# Side-chain replacements in a nanobody against 5-formyltetrahydrofolate cyclo-ligase

Target, 5-formyltetrahydrofolate cyclo-ligase or a domain of it: MENDKITDVSIYIAGLQATYRPAPDARHTTHWFSTDEVYTAIKNLDPSASITKEQVFLAMIDAGFKFQNRPGASGCDFRWMLQERNQ

Starting nanobody: EVQLLESGGGLVQPGGSLRLSCAASGFTTDFYIMSWVRQAPGKGPEWVSGIFGHIGTTYYADSVKGRFTISRDNSKNTLYLQMNSLRAEDTAVYYCARKSVLSESDGYDYRGQGTLVTVSS

Predicted starting complex, target first:
């Protein structure tokens, strides 16, 4: 059951990867997305998607994206590091 | 019930070392960044270090890199902060805190009562 849900979300994450690759570090990061923002983007594209934020988080990990505290913050502001592809 | 109980604070001389502990209970840490946050007298909170519960990735503020080490014992659900080469500016109340990786709300979901670290000659 868990794998079926991850597979469903992985289709949306694969779509994300058409535009963004996992950034290796902050210097290569062009976009900083929260898990909530990724989830919201999927729901905006497909409001009927049966997904959870936990599934989105795990699918981002499985796709190789890194989660990092955003530079310059004095607090805690963790985001996914995305690098826009040069295409 | 969520509980975060800090311990290990005390008085230490500059250059000294101290190890803080945080016993966590009432939740699984998989979708949280477990963090140490400190607050010096008269100042706002400062994030010090964090560890991501799912895969154990560690994070540090620039002010403590190379001096502090965060770690975790999953079998005891306990978070540690090893503080070396302590300086007077490290004097603060140190809080153990959790932040959901699934939410972009400001601040922490839960914070303990804190443990006082005083670095003074």
């Amino acid at each position: 059951m868990e794998n079926d849900k991850i597979t469903d979300v992985s289709i949306y994450i694969a779509g994300l990867q058409a535009t963004y690759r996992p950034a290796p570090d902050a210097r290569h990061t062009t976009h900083w997305f929260s898990t909530d923002e990724v989830y919201t983007a999927i729901k905006n594209l497909d409001p009927s998607a049966s997904i959870t934020k936990e599934q989105v988080f795990l699918a981002m990990i499985d796709a190789g994206f890194k989660f990092q505290n955003r530079p310059g913050a004095s607090g805690c502001d963790f985001r996914w590091m995305l690098q826009e592809r040069n295409q | 019930e969520v509980q975060l109980l800090e311990s290990g604070g005390g008085l230490v001389q500059p250059g000294g070392s101290l190890r803080l502990s945080c016993a966590a209970s009432g939740f699984t840490t998989d979708f949280y960044i477990m963090s140490w946050v400190r607050q010096a007298p008269g100042k706002g909170p400062e994030w010090v270090s964090g560890i991501f519960g799912h895969i154990g990735t560690t994070y540090y503020a620039d002010s403590v890199k190379g001096r502090f080490t965060i770690s975790r014992d999953n079998s005891k659900n306990t978070l540690y902060l090893q503080m070396n080469s302590l300086r007077a500016e490290d004097t603060a109340v140190y809080y153990c805190a959790r932040k959901s990786v699934l939410s972009e709300s400001d601040g922490y979901d839960y914070r303990g009562q804190g443990t006082l670290v005083t670095v003074s000659s």

The target site includes a helical surface where Phe57 and Leu58 lie among the charged Asp36, Lys53 and Glu54. Strands contribute Phe67 and Phe78, and a loop runs from Ser74 to Asp77. The binder meets this surface with its three variable loops, CDR1 to CDR3, and framework residue Trp47.

Numbering is sequential along each chain and follows no antibody scheme. All structures and effects on binding are a model's predictions, presumably reasonable but unmeasured.

## Design 1: leucine in place of His54, serine in place of Glu104

With these replacements in CDR2 and CDR3, the binder ranks better than the start and becomes the running best. Position 54 only grazes target Leu58, before and after. Glu104 hydrogen-bonds to target Ser34 but sits near the target's acidic Asp36 and Glu37. Serine gives up both bond and charge, plausibly easing repulsion, though either replacement could account for the gain.

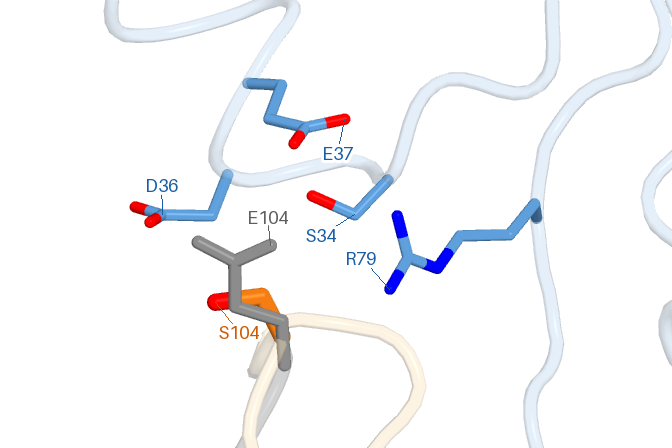
Serine (orange) in place of Glu104 (gray), with target Ser34, Asp36, Glu37 and Arg79 (blue). Here and below, any dashes link polar atoms that lie close in one sampled model; the description keeps to bonds found in a majority of the models.

## Design 2: glutamate in place of Ser103

This CDR3 replacement scores level with the running best and is not kept. Serine has no steady contact, whereas glutamate forms a salt bridge with target Lys53 but also approaches target Asp36. Attraction and repulsion may cancel.

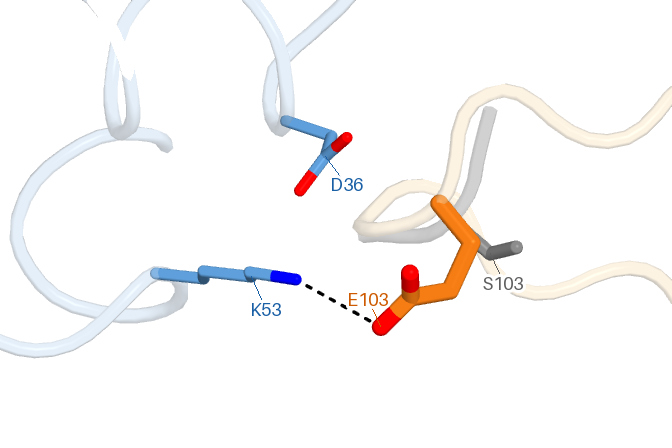
Glutamate in place of Ser103, with target Asp36 and Lys53.

## Design 3: tryptophan in place of Leu102, aspartate in place of Ser104

The pair ranks worse and is dropped. In CDR3, Leu102 lies against target Lys53, Glu54 and Phe57; tryptophan trades Phe57 for Thr35. Aspartate returns negative charge beside target Asp36 and Glu37. Either change could outweigh the new hydrogen bonds to the target's Arg79 and Ser74–Cys76 stretch.

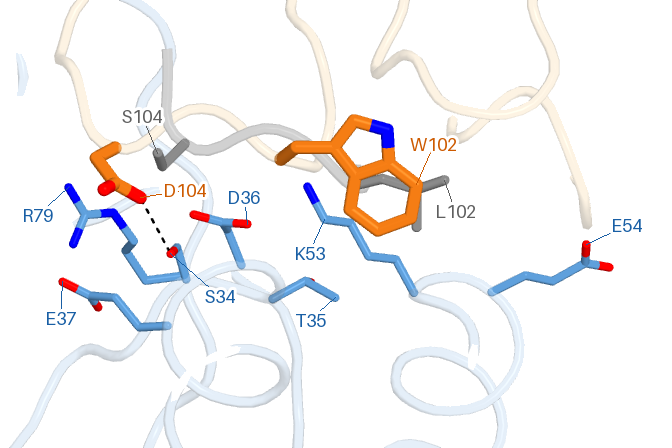
Tryptophan in place of Leu102 and aspartate in place of Ser104, with target residues including Thr35, Asp36, Glu37 and Lys53.

## Design 4: isoleucine in place of Tyr59

The design scores far below the running best. Tyr59, in CDR2, hydrogen-bonds to the backbone of target Phe67 and rests against target Gln68 and Phe78. The variant cannot be placed reliably, perhaps because isoleucine offers neither ring nor hydroxyl.

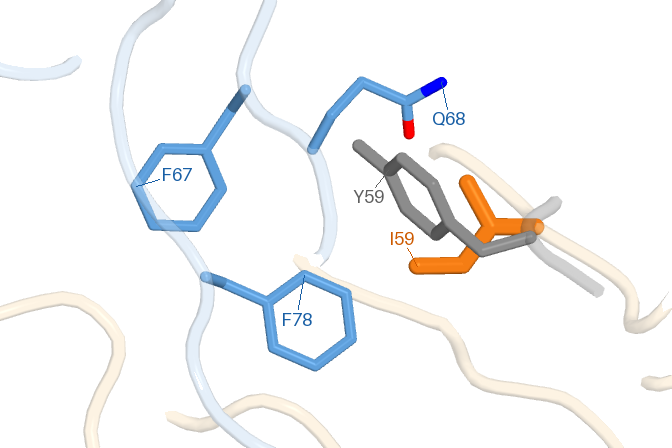
Isoleucine in place of Tyr59, with target Phe67, Gln68 and Phe78.

## Design 5: proline in place of Val101

Proline at this CDR3 position ranks far worse. Valine nestles against target Phe57 and Phe67 while its backbone hydrogen-bonds to target Thr35. No dependable complex emerges with proline, whose ring may constrain the loop unfavorably.

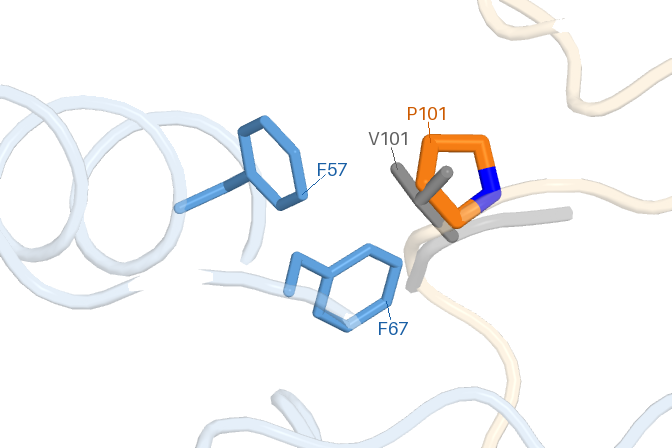
Proline in place of Val101, with target Phe57 and Phe67.

## Design 6: valine in place of Phe52

This CDR2 replacement scores above the running best and is carried forward. Phenylalanine presses against target Phe57, which valine only brushes. Elsewhere, binder Tyr59 gains packing against target Phe67, and binder Lys99 and Leu102 gain hydrogen bonds to the target backbone at Cys76 and Asp36, respectively. Less bulk may let the binder settle more closely.

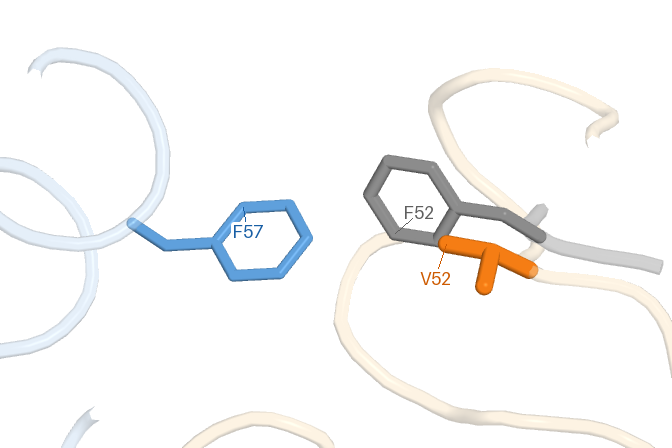
Valine in place of Phe52, with target Phe57.

## Design 7: proline in place of Val101

Repeated with Val52 present, the replacement again ranks far worse. Val101's contacts with target Thr35, Phe57 and Phe67 give way to an uncertain placement, so the change in CDR2 does not rescue proline.

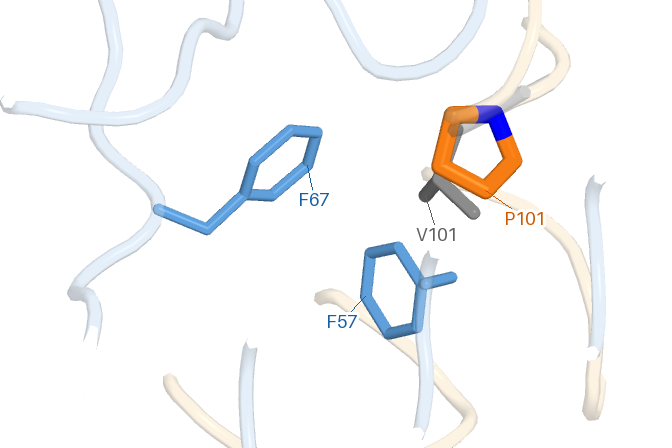
Proline in place of Val101, with target Phe57 and Phe67.

## Design 8: lysine in place of Tyr59, leucine in place of Val101

Together these score far below the running best. Both original residues touch target Phe67, and the variant has no trustworthy predicted arrangement. Charge beside an aromatic patch could be responsible, as could extra bulk at 101.

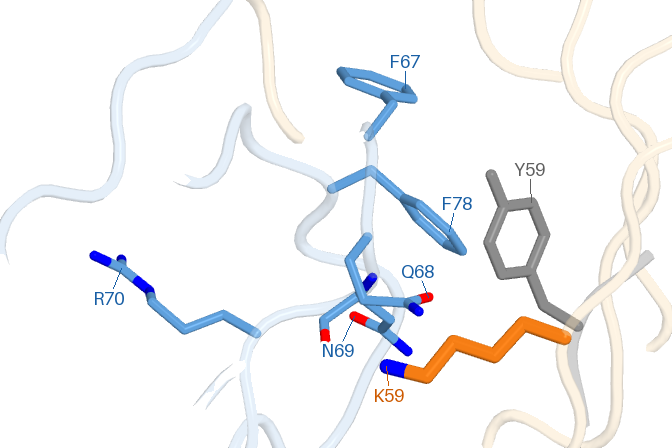
Lysine in place of Tyr59, overlaid on the earlier design's pose, with target Phe67, Gln68, Asn69, Arg70 and Phe78.

## Design 9: aspartate in place of Leu102

Aspartate ranks far worse. Leucine covers target Lys53, Glu54 and Phe57, with a backbone hydrogen bond to target Asp36. The new contacts are uncertain, but a short acid probably packs poorly here and may be repelled by the target's own acids.

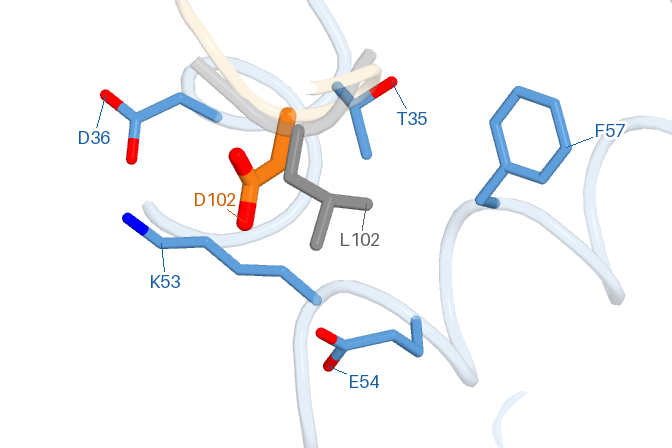
Aspartate in place of Leu102, with target Thr35, Asp36, Lys53, Glu54 and Phe57.

## Design 10: threonine in place of Lys99, glutamate in place of Ser103

This CDR3 pair ranks better and becomes the running best. Threonine still touches target Cys76 but lacks lysine's hydrogen bond, while Glu103 pairs with target Lys53 near Asp36. Binder Gly107 gains a backbone hydrogen bond to target Cys76, and binder Asp106 meets target Asp77. Binder Phe31 and Leu102 lose contact with target Leu58 and Phe57, respectively. Glutamate alone makes little difference in design 2, which points to threonine or the combination, although position 52 has also changed since then.

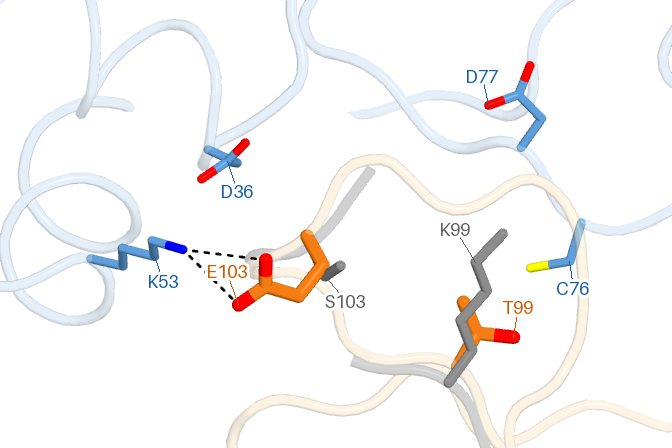
Threonine in place of Lys99 and glutamate in place of Ser103, with target Asp36, Lys53, Cys76 and Asp77.

## Design 11: leucine in place of Ile33, glutamine in place of Leu102

The combination scores far below the running best. Ile33, in CDR1, contacts target Phe67, Cys76 and Phe78, while Leu102 lies along target Lys53 and Glu54. Altered branching or added polarity may spoil the fit, but the modelled complex is too uncertain to show how.

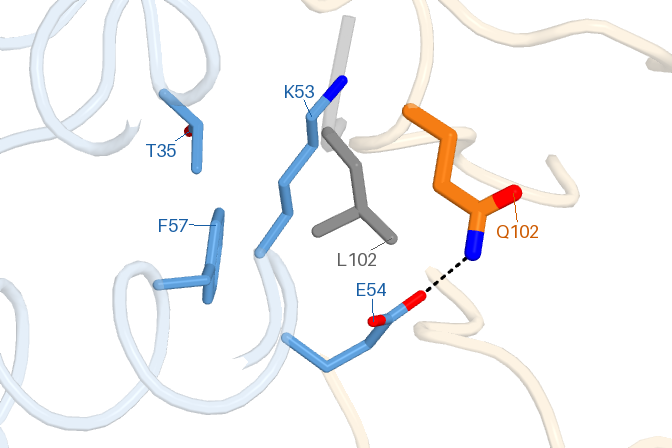
Glutamine in place of Leu102, with target Thr35, Lys53, Glu54 and Phe57.

## Design 12: leucine in place of Ser105

This CDR3 design ranks about the same, so serine stays. Serine skims target Cys76 and Asp77, and leucine scarcely reaches Cys76, apparently finding little surface to cover.

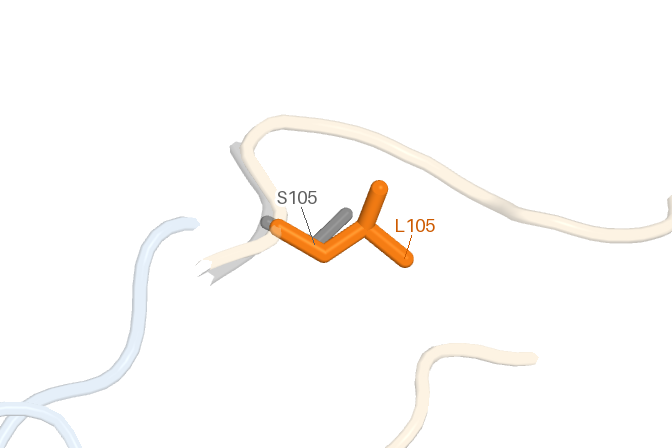
Leucine in place of Ser105, with no target residue near enough to draw.

## Design 13: tyrosine in place of Phe31, isoleucine in place of Val101

These replacements score below the running best. Phe31, in CDR1, touches target Glu54 and Phe57; tyrosine adds a hydrogen bond to the former but leaves the latter. Isoleucine preserves valine's contacts, and binder Leu54 and Ile55 now reach target Phe57. Lost aromatic packing or crowding at 101 may be the cost, but neither is tested alone.

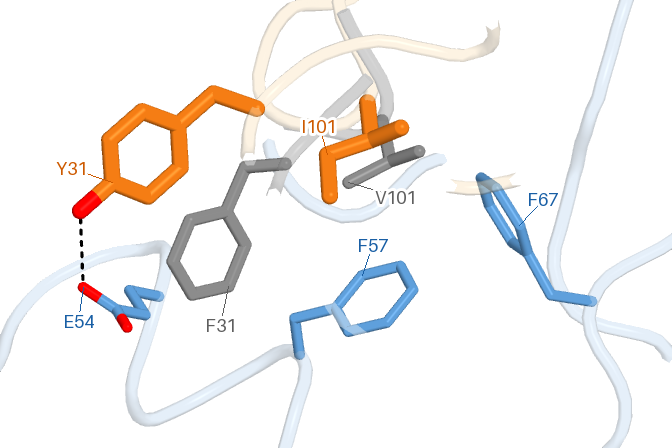
Tyrosine in place of Phe31 and isoleucine in place of Val101, with target Glu54, Phe57 and Phe67.

## Design 14: isoleucine in place of Asp106

The ranking is essentially unchanged, and aspartate stays. Both side chains rest against target Asp77, suggesting that this CDR3 position is fairly indifferent to charge.

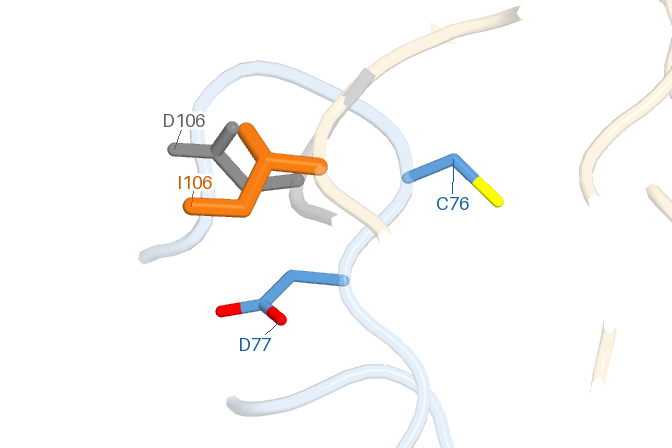
Isoleucine in place of Asp106, with target Cys76 and Asp77.

## Design 15: proline in place of Val101

Alongside Thr99 and Glu103, proline still ranks far worse. This time it keeps valine's packing and the backbone hydrogen bond to target Thr35, so local contacts do not explain the result. Binder Phe31 leaves target Glu54 and Phe57, and CDR2 contacts shift from target Leu58 toward Phe57 and Phe67, suggesting a wider disturbance.

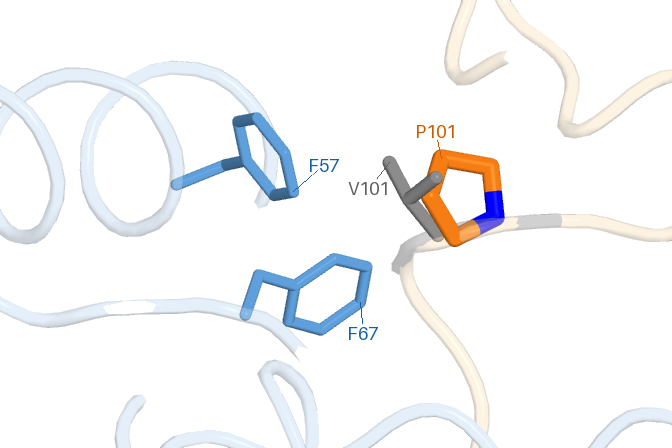
Proline in place of Val101, with target Phe57 and Phe67.

## Design 16: histidine in place of Leu102, phenylalanine in place of Tyr108

This CDR3 pair scores far below the running best. Histidine puts a polar ring where leucine meets target Lys53 and Glu54, and phenylalanine removes a hydroxyl from a residue touching target Cys76. With two replacements and no reliable placement, the cause remains open.

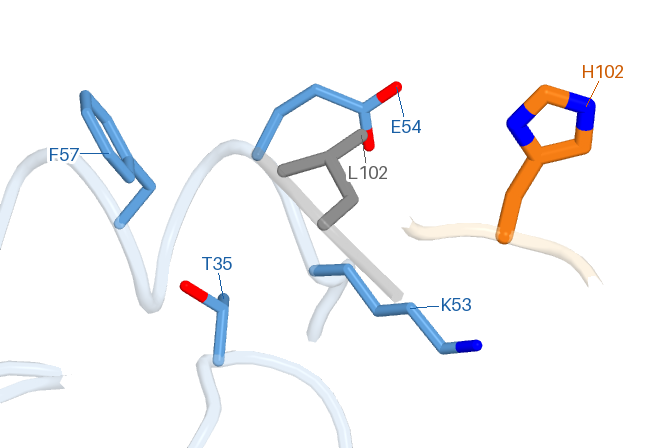
Histidine in place of Leu102, overlaid on the earlier design's pose, with target Thr35, Lys53, Glu54 and Phe57.

## Design 17: leucine in place of Ser35, phenylalanine in place of Tyr59

The design ranks far worse. In CDR1, Ser35 grazes target Cys76, whereas leucine reaches target Phe78. Phenylalanine at 59 still touches target Phe67 but loses the hydrogen bond and the contacts with target Gln68 and Phe78. Binder Ile33, Leu54 and Asp106 also lose packing. The missing hydroxyl may matter, or leucine may displace its neighbors.

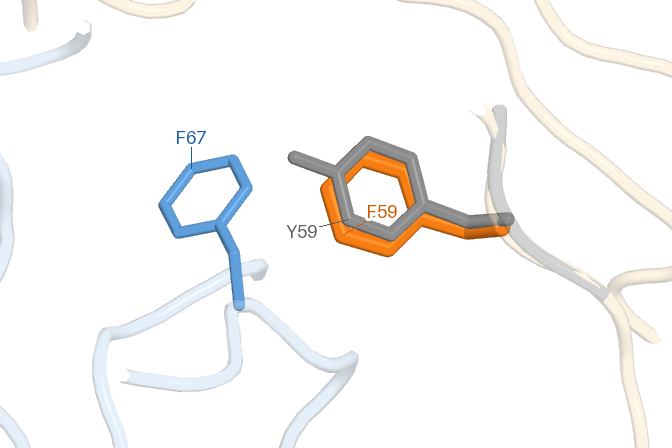
Phenylalanine in place of Tyr59, with the old binder overlaid on the new pose beside target Phe67.

## Design 18: leucine in place of Val52

Leucine scores above the running best and is kept. Like valine at this stage, it lies against target Phe57, which binder Leu54 and Leu102 now also reach. Binder Trp47 gains a backbone hydrogen bond to target Ser74, while binder Ile33 and Tyr59 lose packing against target Cys76 and Phe67, respectively. Leucine may offer more reach than valine without phenylalanine's bulk.

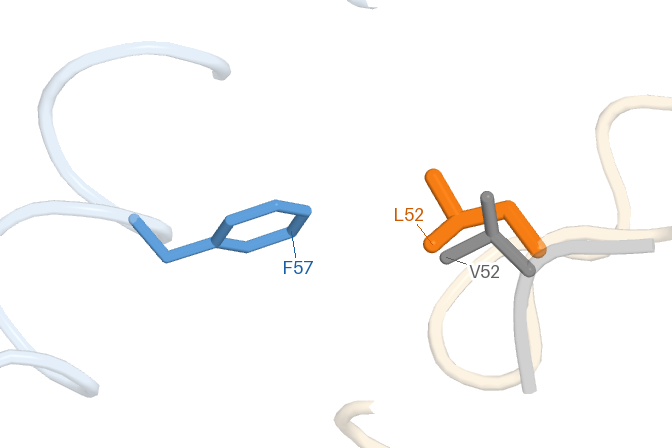
Leucine in place of Val52, with target Phe57.

## The resulting nanobody

Design 18 is the overall best and ranks far better than the start, with a confidently predicted interface. Its changed residues are Leu52, Leu54, Thr99, Glu103 and Ser104.

Final sequence: EVQLLESGGGLVQPGGSLRLSCAASGFTTDFYIMSWVRQAPGKGPEWVSGILGLIGTTYYADSVKGRFTISRDNSKNTLYLQMNSLRAEDTAVYYCARTSVLESSDGYDYRGQGTLVTVSS

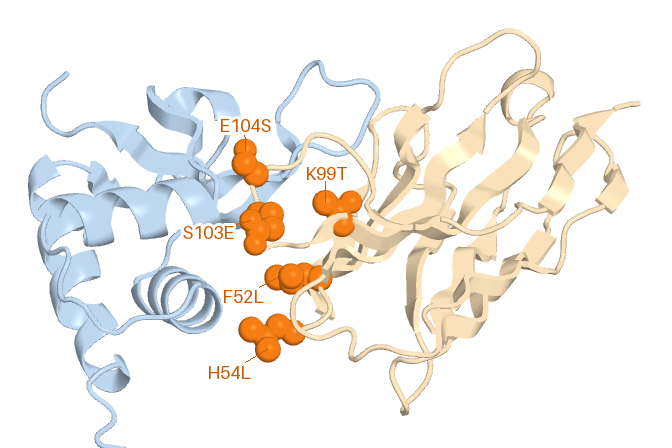
The final complex, with the target pale blue, the binder pale orange and side chains that differ from the start as orange spheres.

## What this target wants from a binder

The predictions favor nonpolar cover for target Phe57, supplied by binder Phe31, Leu52, Leu54, Val101 and Leu102. At 52, leucine is preferred to valine, and valine to phenylalanine. Binder Ile33, Trp47 and Tyr59 cover the target's Phe67–Phe78 patch, with tyrosine also hydrogen-bonding to the backbone. Binder Thr99, Gly107 and Tyr108 engage target Cys76.

Near target Asp36 and Glu37, the favored designs carry a small neutral residue at binder position 104, though that choice is never tested alone. An acid is tolerated at 103, where it can pair with target Lys53. Hydrophobic replacements at binder positions 105 and 106 bring no predicted benefit.

The predictions argue most clearly against proline at 101, isoleucine at 59 and aspartate at 102. Every design that replaces binder Tyr59, Val101 or Leu102 ranks worse, although many carry a second replacement, so these are the residues to preserve first.